The DUF3806 domain-containing protein from Cyanobacteriota presents a helical surface on which nonpolar side chains lie among acidic and basic ones. A binder has to cover that surface without paying too much to strip water from its charges.

Target sequence: MTVANEQITDASSNSGLSNFRITVEGLLELLDLEEEDEYGILRPTEYAFRTAMKLIAEAYDSMGNSFPKCSIGTDDQGSIRLAWQNLNTDCRVRLFCPSNAEDTAYIYHQKNQEYKSEDLISASTLVHWLEWFNQV

Starting minibinder, 94 residues: SLDELLKVLIKMVDIYNKLADKLFKQFGDGPEVKKEGKKLKKKQKKLDKKIKKVIKGEVSEDEKKEIKLDMLQYIRNALKYMKLVEDKLEAAAN

This is the structural model for those sequences.
Amino acid sequence: MTVANEQITDASSNSGLSNFRITVEGLLELLDLEEEDEYGILRPTEYAFRTAMKLIAEAYDSMGNSFPKCSIGTDDQGSIRLAWQNLNTDCRVRLFCPSNAEDTAYIYHQKNQEYKSEDLISASTLVHWLEWFNQV
Amino acid sequence: SLDELLKVLIKMVDIYNKLADKLFKQFGDGPEVKKEGKKLKKKQKKLDKKIKKVIKGEVSEDEKKEIKLDMLQYIRNALKYMKLVEDKLEAAAN
């Protein structure tokens, strides 16, 4: 049995499902890059890719529809950076996924002019700051 | 390494299968969502047989590369299914 407009409750929100899908699509597209160009590493390392995929999957598993819109960046060292930004509240969260295990993933968070970084031990740290990001 | 990538992809396939199951249970009364959900489940079952061989160590290096591509394709198919559900939800809201 289907209630008419059963789907209405979810359609008015920017669902975490869409945000998560777009983020994963973006990460998968990085695998199609060439390994390097004349300036350095172009395709993220397997370690960076594995780290980002794991943390994003675990965060979405916890947050569901609350998972916010994310942008993806790379660098010439093979790392991945994931960013959340709300220009209306001047609030940012950035997740750094290092190119190898010698470095530690970390979270950068900022509101207005106040900012801080902390080492990321688990996806729960990421979830904490994304929930904070959603409240501001 | 390829083996570590396969481990991550296996976990991602599991996550996407669970997400697809949730969407199918919630919205599968719609004929297109039902049809495409059943297709995705059939693909998952075929992929699961290959994943079991990877876990048992019963695959060559060439087979690992093929299964990697199969897992990436499954994830892309699951994303397409999620897009279908998103579109149906958006249409119902208008």

All structures and binding outcomes here were computed, and none was measured. Each step edited the parent sequence, meaning the best design up to that point. The starting binder met the target with its first and third helices.

The first step was L23R/K83D. Binder Leu23, in helix 1, rested on target Leu17, while Lys83, in helix 3, grazed target Arg21. Predicted binding deteriorated after these edits, and no reliable pose emerged. Charging a nonpolar contact may have been costly, but neither edit was tested alone.

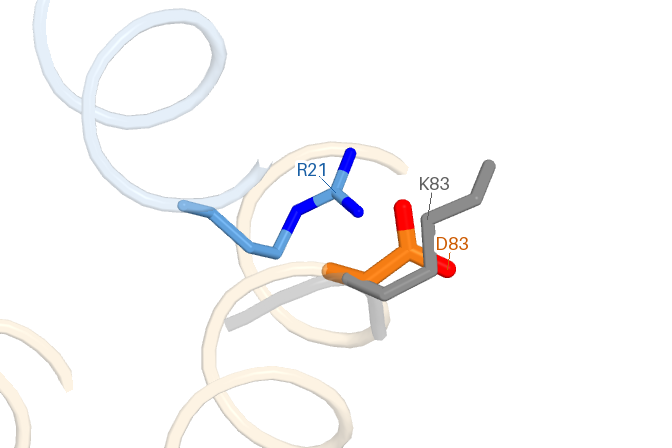
K83D overlaid on the parent pose near target Arg21, with the old side chain gray, the new one orange and target residues blue. Dashes in these pictures mark polar contacts in a single prediction; only those that persist from model to model count as bonds in the text.

F27N/E86R replaced binder Phe27, a loop residue without persistent target contact, and Glu86, which lay against target Ser18 and formed a salt bridge with Arg21. The pair severely compromised predicted affinity. The binder could not be placed confidently, plausibly because an attraction to target Arg21 had become a repulsion.

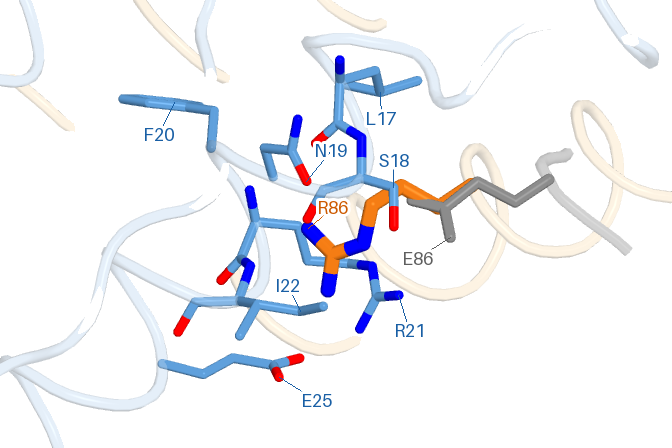
E86R overlaid on the parent pose, with target residues including Ser18, Arg21 and Glu25.

S1N changed the binder's N-terminal serine, which only brushed target Glu46. The variant was predicted to bind about as well as the parent sequence and was not kept. Asn1 made the same marginal contact, suggesting little preference between these polar side chains.

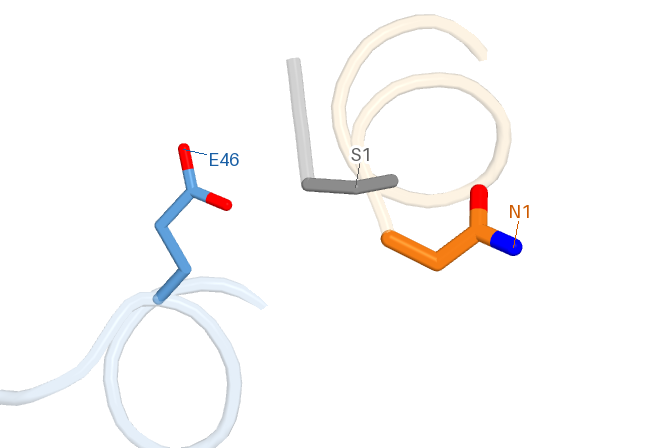
S1N beside target Glu46.

A92N altered an alanine near the end of binder helix 3 that lightly touched target Gln7. It was neutral for modelled binding and was set aside. The pose shifted and Asn92 held no lasting contact, so the position probably contributed little.

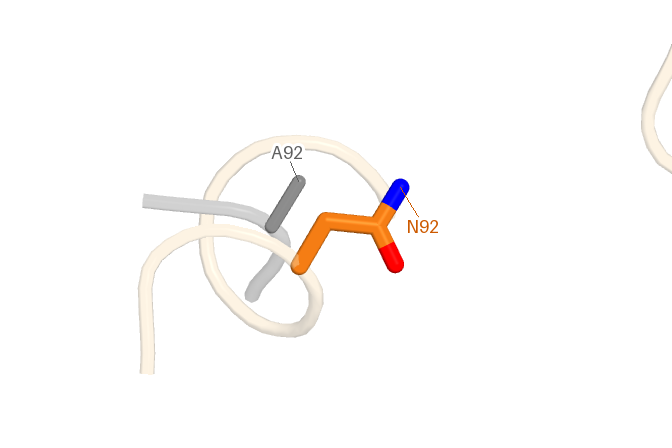
A92N with the old binder overlaid on the new pose and no target residue near enough to draw.

In L79Y/A93M, both edits fell in binder helix 3, where Leu79 sat against target Arg21 and Glu25, and Ala93 against target Ala11. Relative to the parent sequence, they lowered predicted affinity. No dependable pose resulted, and either larger side chain could have crowded the interface.

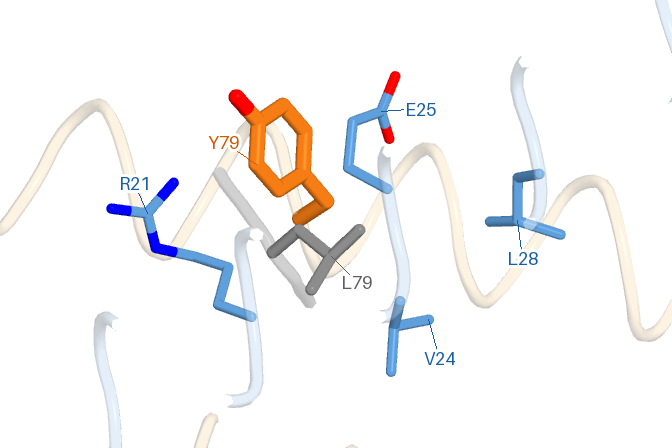
L79Y among target Arg21, Val24, Glu25 and Leu28.

K11R/L79R changed the same leucine along with binder Lys11, the salt-bridge partner of target Glu58. Computed binding deteriorated sharply, leaving the pose uncertain. K11R conserved charge, so the likelier cause was replacing a nonpolar contact with a positive charge beside target Arg21, though this was not isolated.

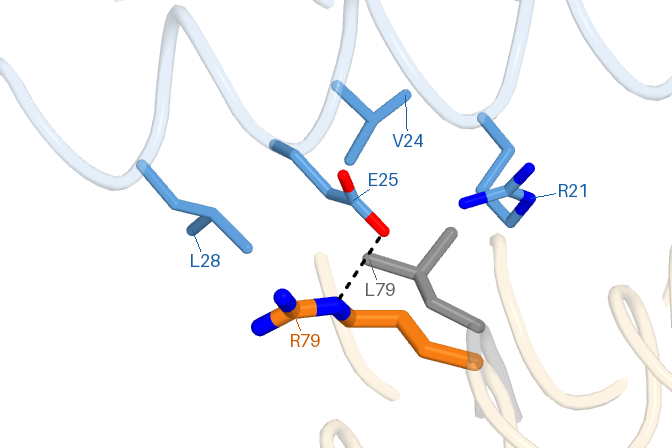
L79R among target Arg21, Val24, Glu25 and Leu28.

L2Y/V8E replaced binder Leu2, which skimmed target Glu46, and Val8, which leaned on target Met53. The edits compromised predicted affinity and gave no trustworthy pose. Burying a carboxylate against methionine is expensive and may explain the loss, although the new tyrosine could have contributed.

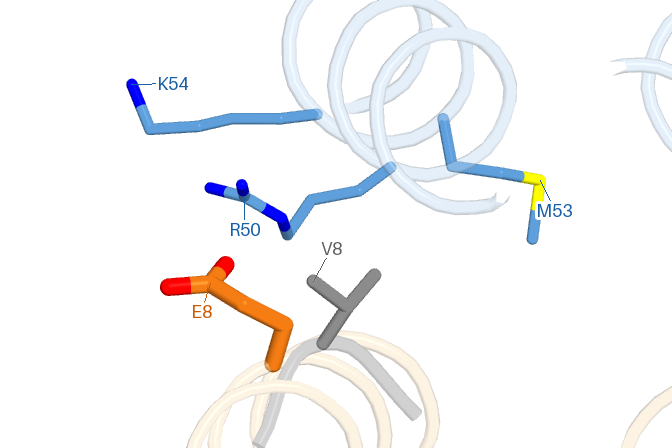
V8E overlaid on the parent pose near target Arg50, Met53 and Lys54.

S1K/L19F combined another N-terminal edit with one at binder Leu19, which contacted target Phe20 and Tyr60. The variant was predicted to be a weaker binder than the parent sequence. Its placement was unresolved, but a rigid phenyl ring may have been too bulky beside those aromatic residues.

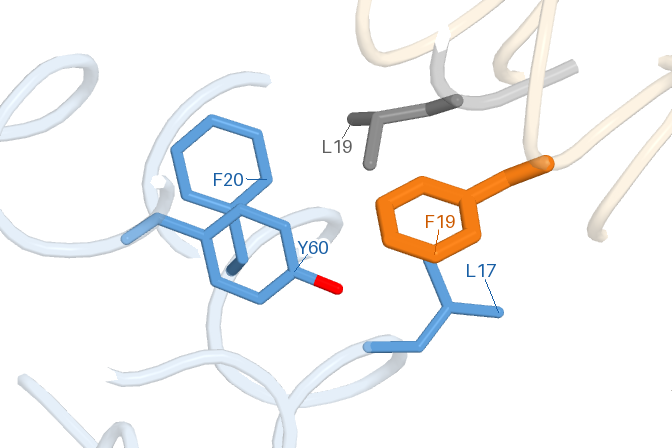
L19F near target Leu17, Phe20 and Tyr60.

F27Q/R76I changed the binder's loop phenylalanine and Arg76, in helix 3, which only just reached target Leu28 and Asp32. The pair was strongly unfavorable for predicted binding, and no clear pose formed. Those slight contacts did not explain so large a loss. Both variants lacking Phe27 fared badly, so it may have supported the binder's fold, but each carried a second edit.

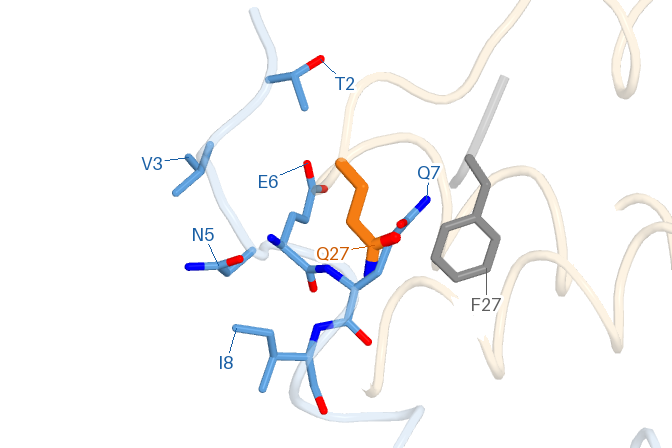
F27Q overlaid on the parent pose near the target's N-terminal residues, including Glu6, Gln7 and Ile8.

L19G/K88R, still made on the starting design, removed the binder leucine facing target Phe20 and Tyr60 and replaced binder Lys88, which had no regular target partner. Against that baseline, the edits greatly raised predicted affinity, and the variant became the parent sequence. Gly19 scarcely touched target Leu17, Arg88 made no stable contact, and binder Glu86 gained a hydrogen bond to target Ser18. Glycine usually destabilizes helices, but removing bulk here may have let the binder seat better. A contribution from K88R could not be excluded.

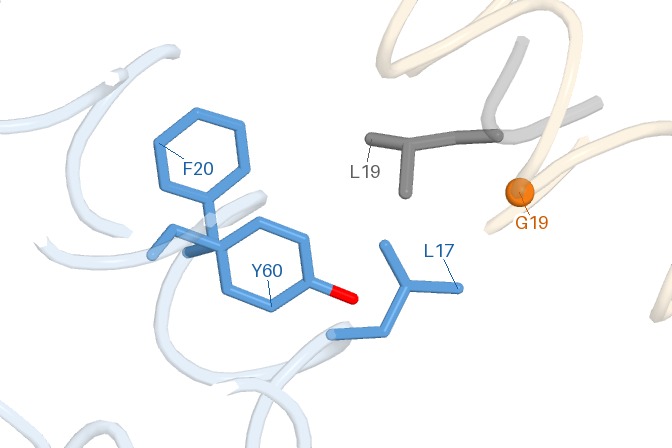
L19G near target Leu17, Phe20 and Tyr60.

I15L/L89I exchanged isomers at two binder positions. Ile15 lay against target Phe20, Ala57 and Tyr60, whereas Leu89 by then had no consistent contact. Predicted binding improved greatly, and both edits were carried forward. Leu15 kept those partners and also reached target Asp61, while Ile89 stayed unengaged. Leucine's shape and greater helix propensity offered a likely, though unisolated, explanation at position 15.

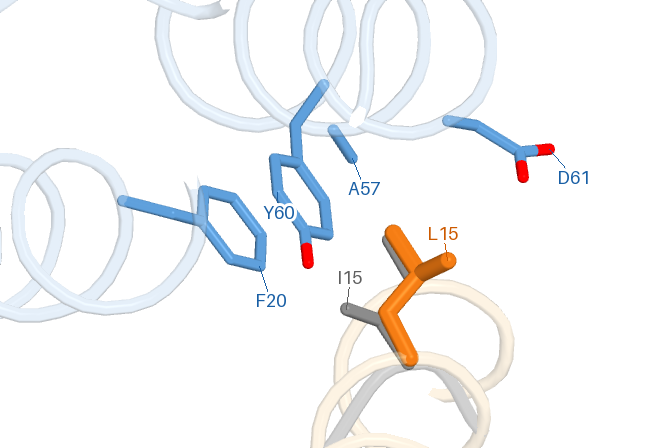
I15L among target Phe20, Ala57, Tyr60 and Asp61.

Q26S shortened binder Gln26, a helix 1 residue hydrogen-bonded to Asn14 in a target loop. This single edit badly compromised predicted affinity. Ser26 found no lasting partner, binder Lys22 lost its hydrogen bond to the target Ser13 backbone, and binder Leu15 left target Tyr60. Serine was probably too short to hold the loop.

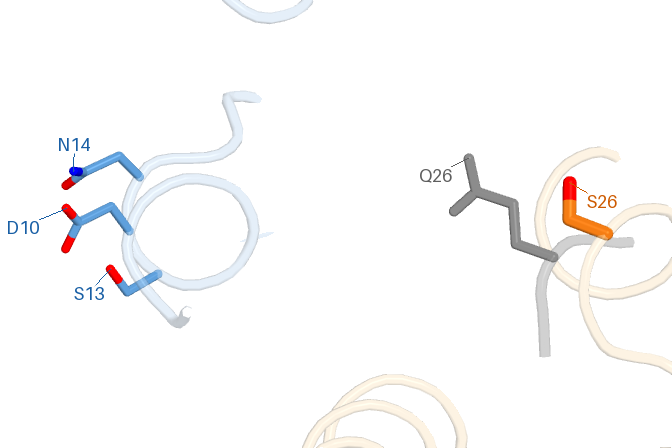
Q26S near target Asp10, Ser13 and Asn14.

M12W enlarged binder Met12, which nestled among target Phe20, Val24, Met53 and Ala57. The variant was modelled as a much weaker binder than the parent sequence. Trp12 reached target Leu27 and hydrogen-bonded to the Met53 backbone, but lost Phe20. Binder Lys11 also lost a salt bridge to target Asp61, and binder Tyr16 a hydrogen bond to the target Phe20 backbone. The indole apparently made room for itself at its neighbors' expense.

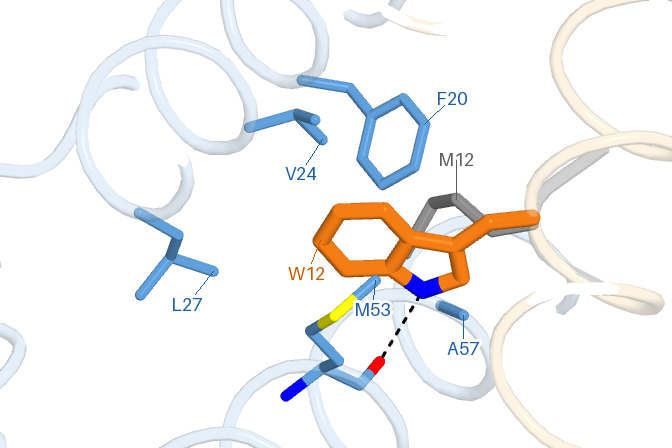
M12W among target Phe20, Val24, Leu27, Met53 and Ala57.

V8L/G19D changed binder Val8, then touching target Met53 and Lys54, and Gly19, at the fringe of target Leu17. The pair was highly unfavorable for computed binding. Leu8 retained both partners and Asp19 hydrogen-bonded to target Tyr60, but binder Leu15 lost target Ala57, and binder Tyr16 and Lys22 lost their bonds to the target backbone. Added bulk at either position may have displaced helix 1.

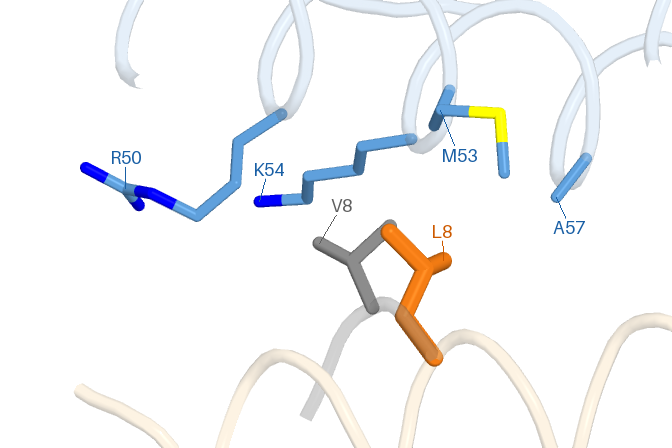
V8L near target Arg50, Met53, Lys54 and Ala57.

L15V/E86D shortened binder Leu15, which spanned target Phe20, Ala57, Tyr60 and Asp61, and Glu86, the partner of target Ser18 and Arg21. Compared with the parent sequence, this lowered predicted affinity steeply. Val15 kept only Phe20 and Tyr60, while Asp86 preserved the hydrogen bond and salt bridge but lost the packing. Binder Tyr16 and Lys22 also lost hydrogen bonds. Insufficient reach at one or both positions seemed likely.

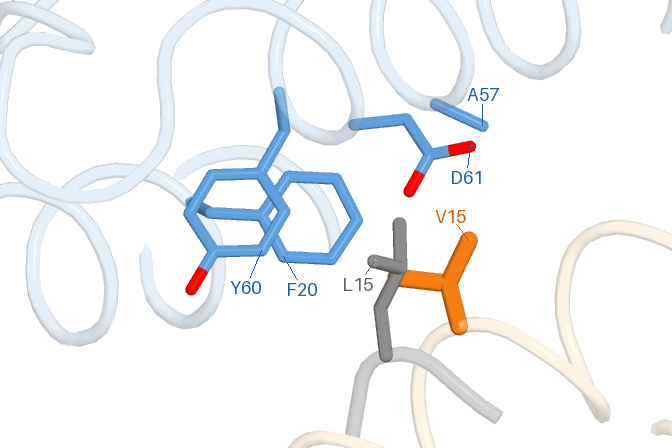
L15V among target Phe20, Ala57, Tyr60 and Asp61.

L15K changed that binder leucine alone. Predicted binding deteriorated markedly. Lys15 kept target Ala57 and formed a salt bridge with Asp61 but left both aromatic rings, and binder Leu5 and Val8 lost packing farther along the helix. The ion pair apparently could not repay the lost nonpolar contact.

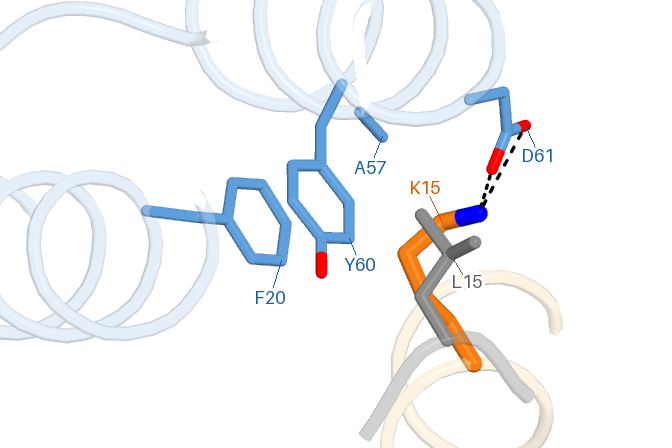
L15K among target Phe20, Ala57, Tyr60 and Asp61.

Y16L replaced binder Tyr16, which lay across target Phe20, Arg21 and Val24 and hydrogen-bonded to the Phe20 backbone. The edit boosted predicted affinity and was kept. Leu16 touched only Phe20, binder Leu15 lost target Tyr60, and binder Lys68 gained a salt bridge to target Glu46. The local contacts did not explain the gain, though a smaller side chain may have eased the overall fit.

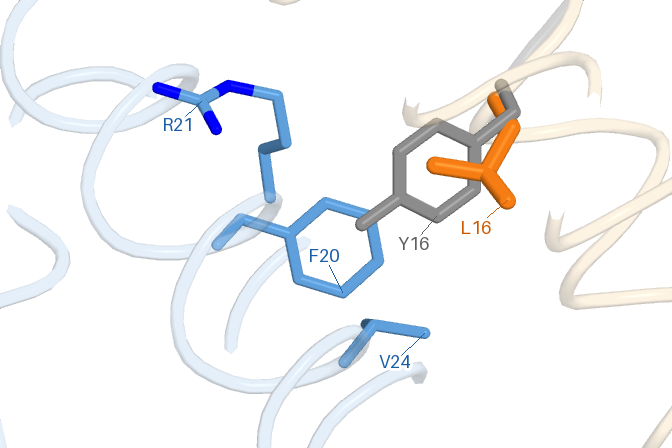
Y16L near target Phe20, Arg21 and Val24.

The best design carried I15L/Y16L/L19G/K88R/L89I. It had a confidently modelled interface and was predicted to bind far better than the start.

Final sequence: SLDELLKVLIKMVDLLNKGADKLFKQFGDGPEVKKEGKKLKKKQKKLDKKIKKVIKGEVSEDEKKEIKLDMLQYIRNALKYMKLVEDRIEAAAN

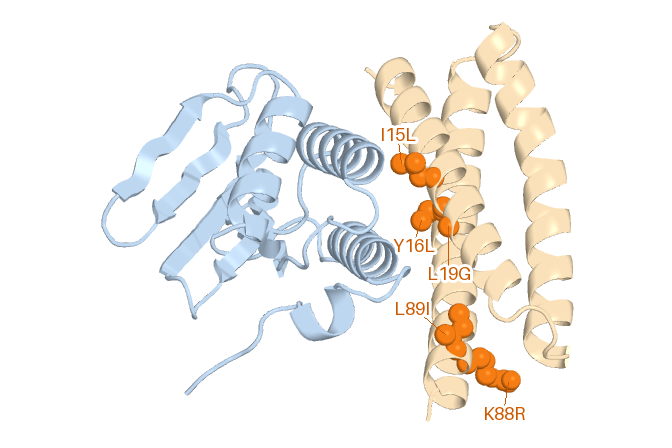
The final complex, with the target pale blue, the binder pale orange and side chains differing from the start as orange spheres.

The predictions favored a nonpolar helix 1 face of moderate bulk against target Phe20, Val24, Met53 and Ala57. On the binder, that meant valine at 8, flexible methionine at 12, leucines at 15 and 16, and probably minimal bulk at 19. Binder Leu23 and Met82 covered target Leu17, and binder Leu79 lay over target Arg21, Val24 and Glu25.

Around that core, the favored design used long polar side chains: binder Gln26 and Lys22 for the target loop at Asn14 and Ser13, Glu86 for target Ser18 and Arg21, and Lys11, Lys68 and Arg76 for target Asp61, Glu46 and Asp32, respectively. The predictions disfavored charges on the nonpolar face, aromatic rings at binder positions 12, 16, 19 and 79, a short side chain at 26 and charge reversal at 86. Single edits supported these preferences at 12, 15, 16 and 26, while the others rested on paired edits or modelled contacts.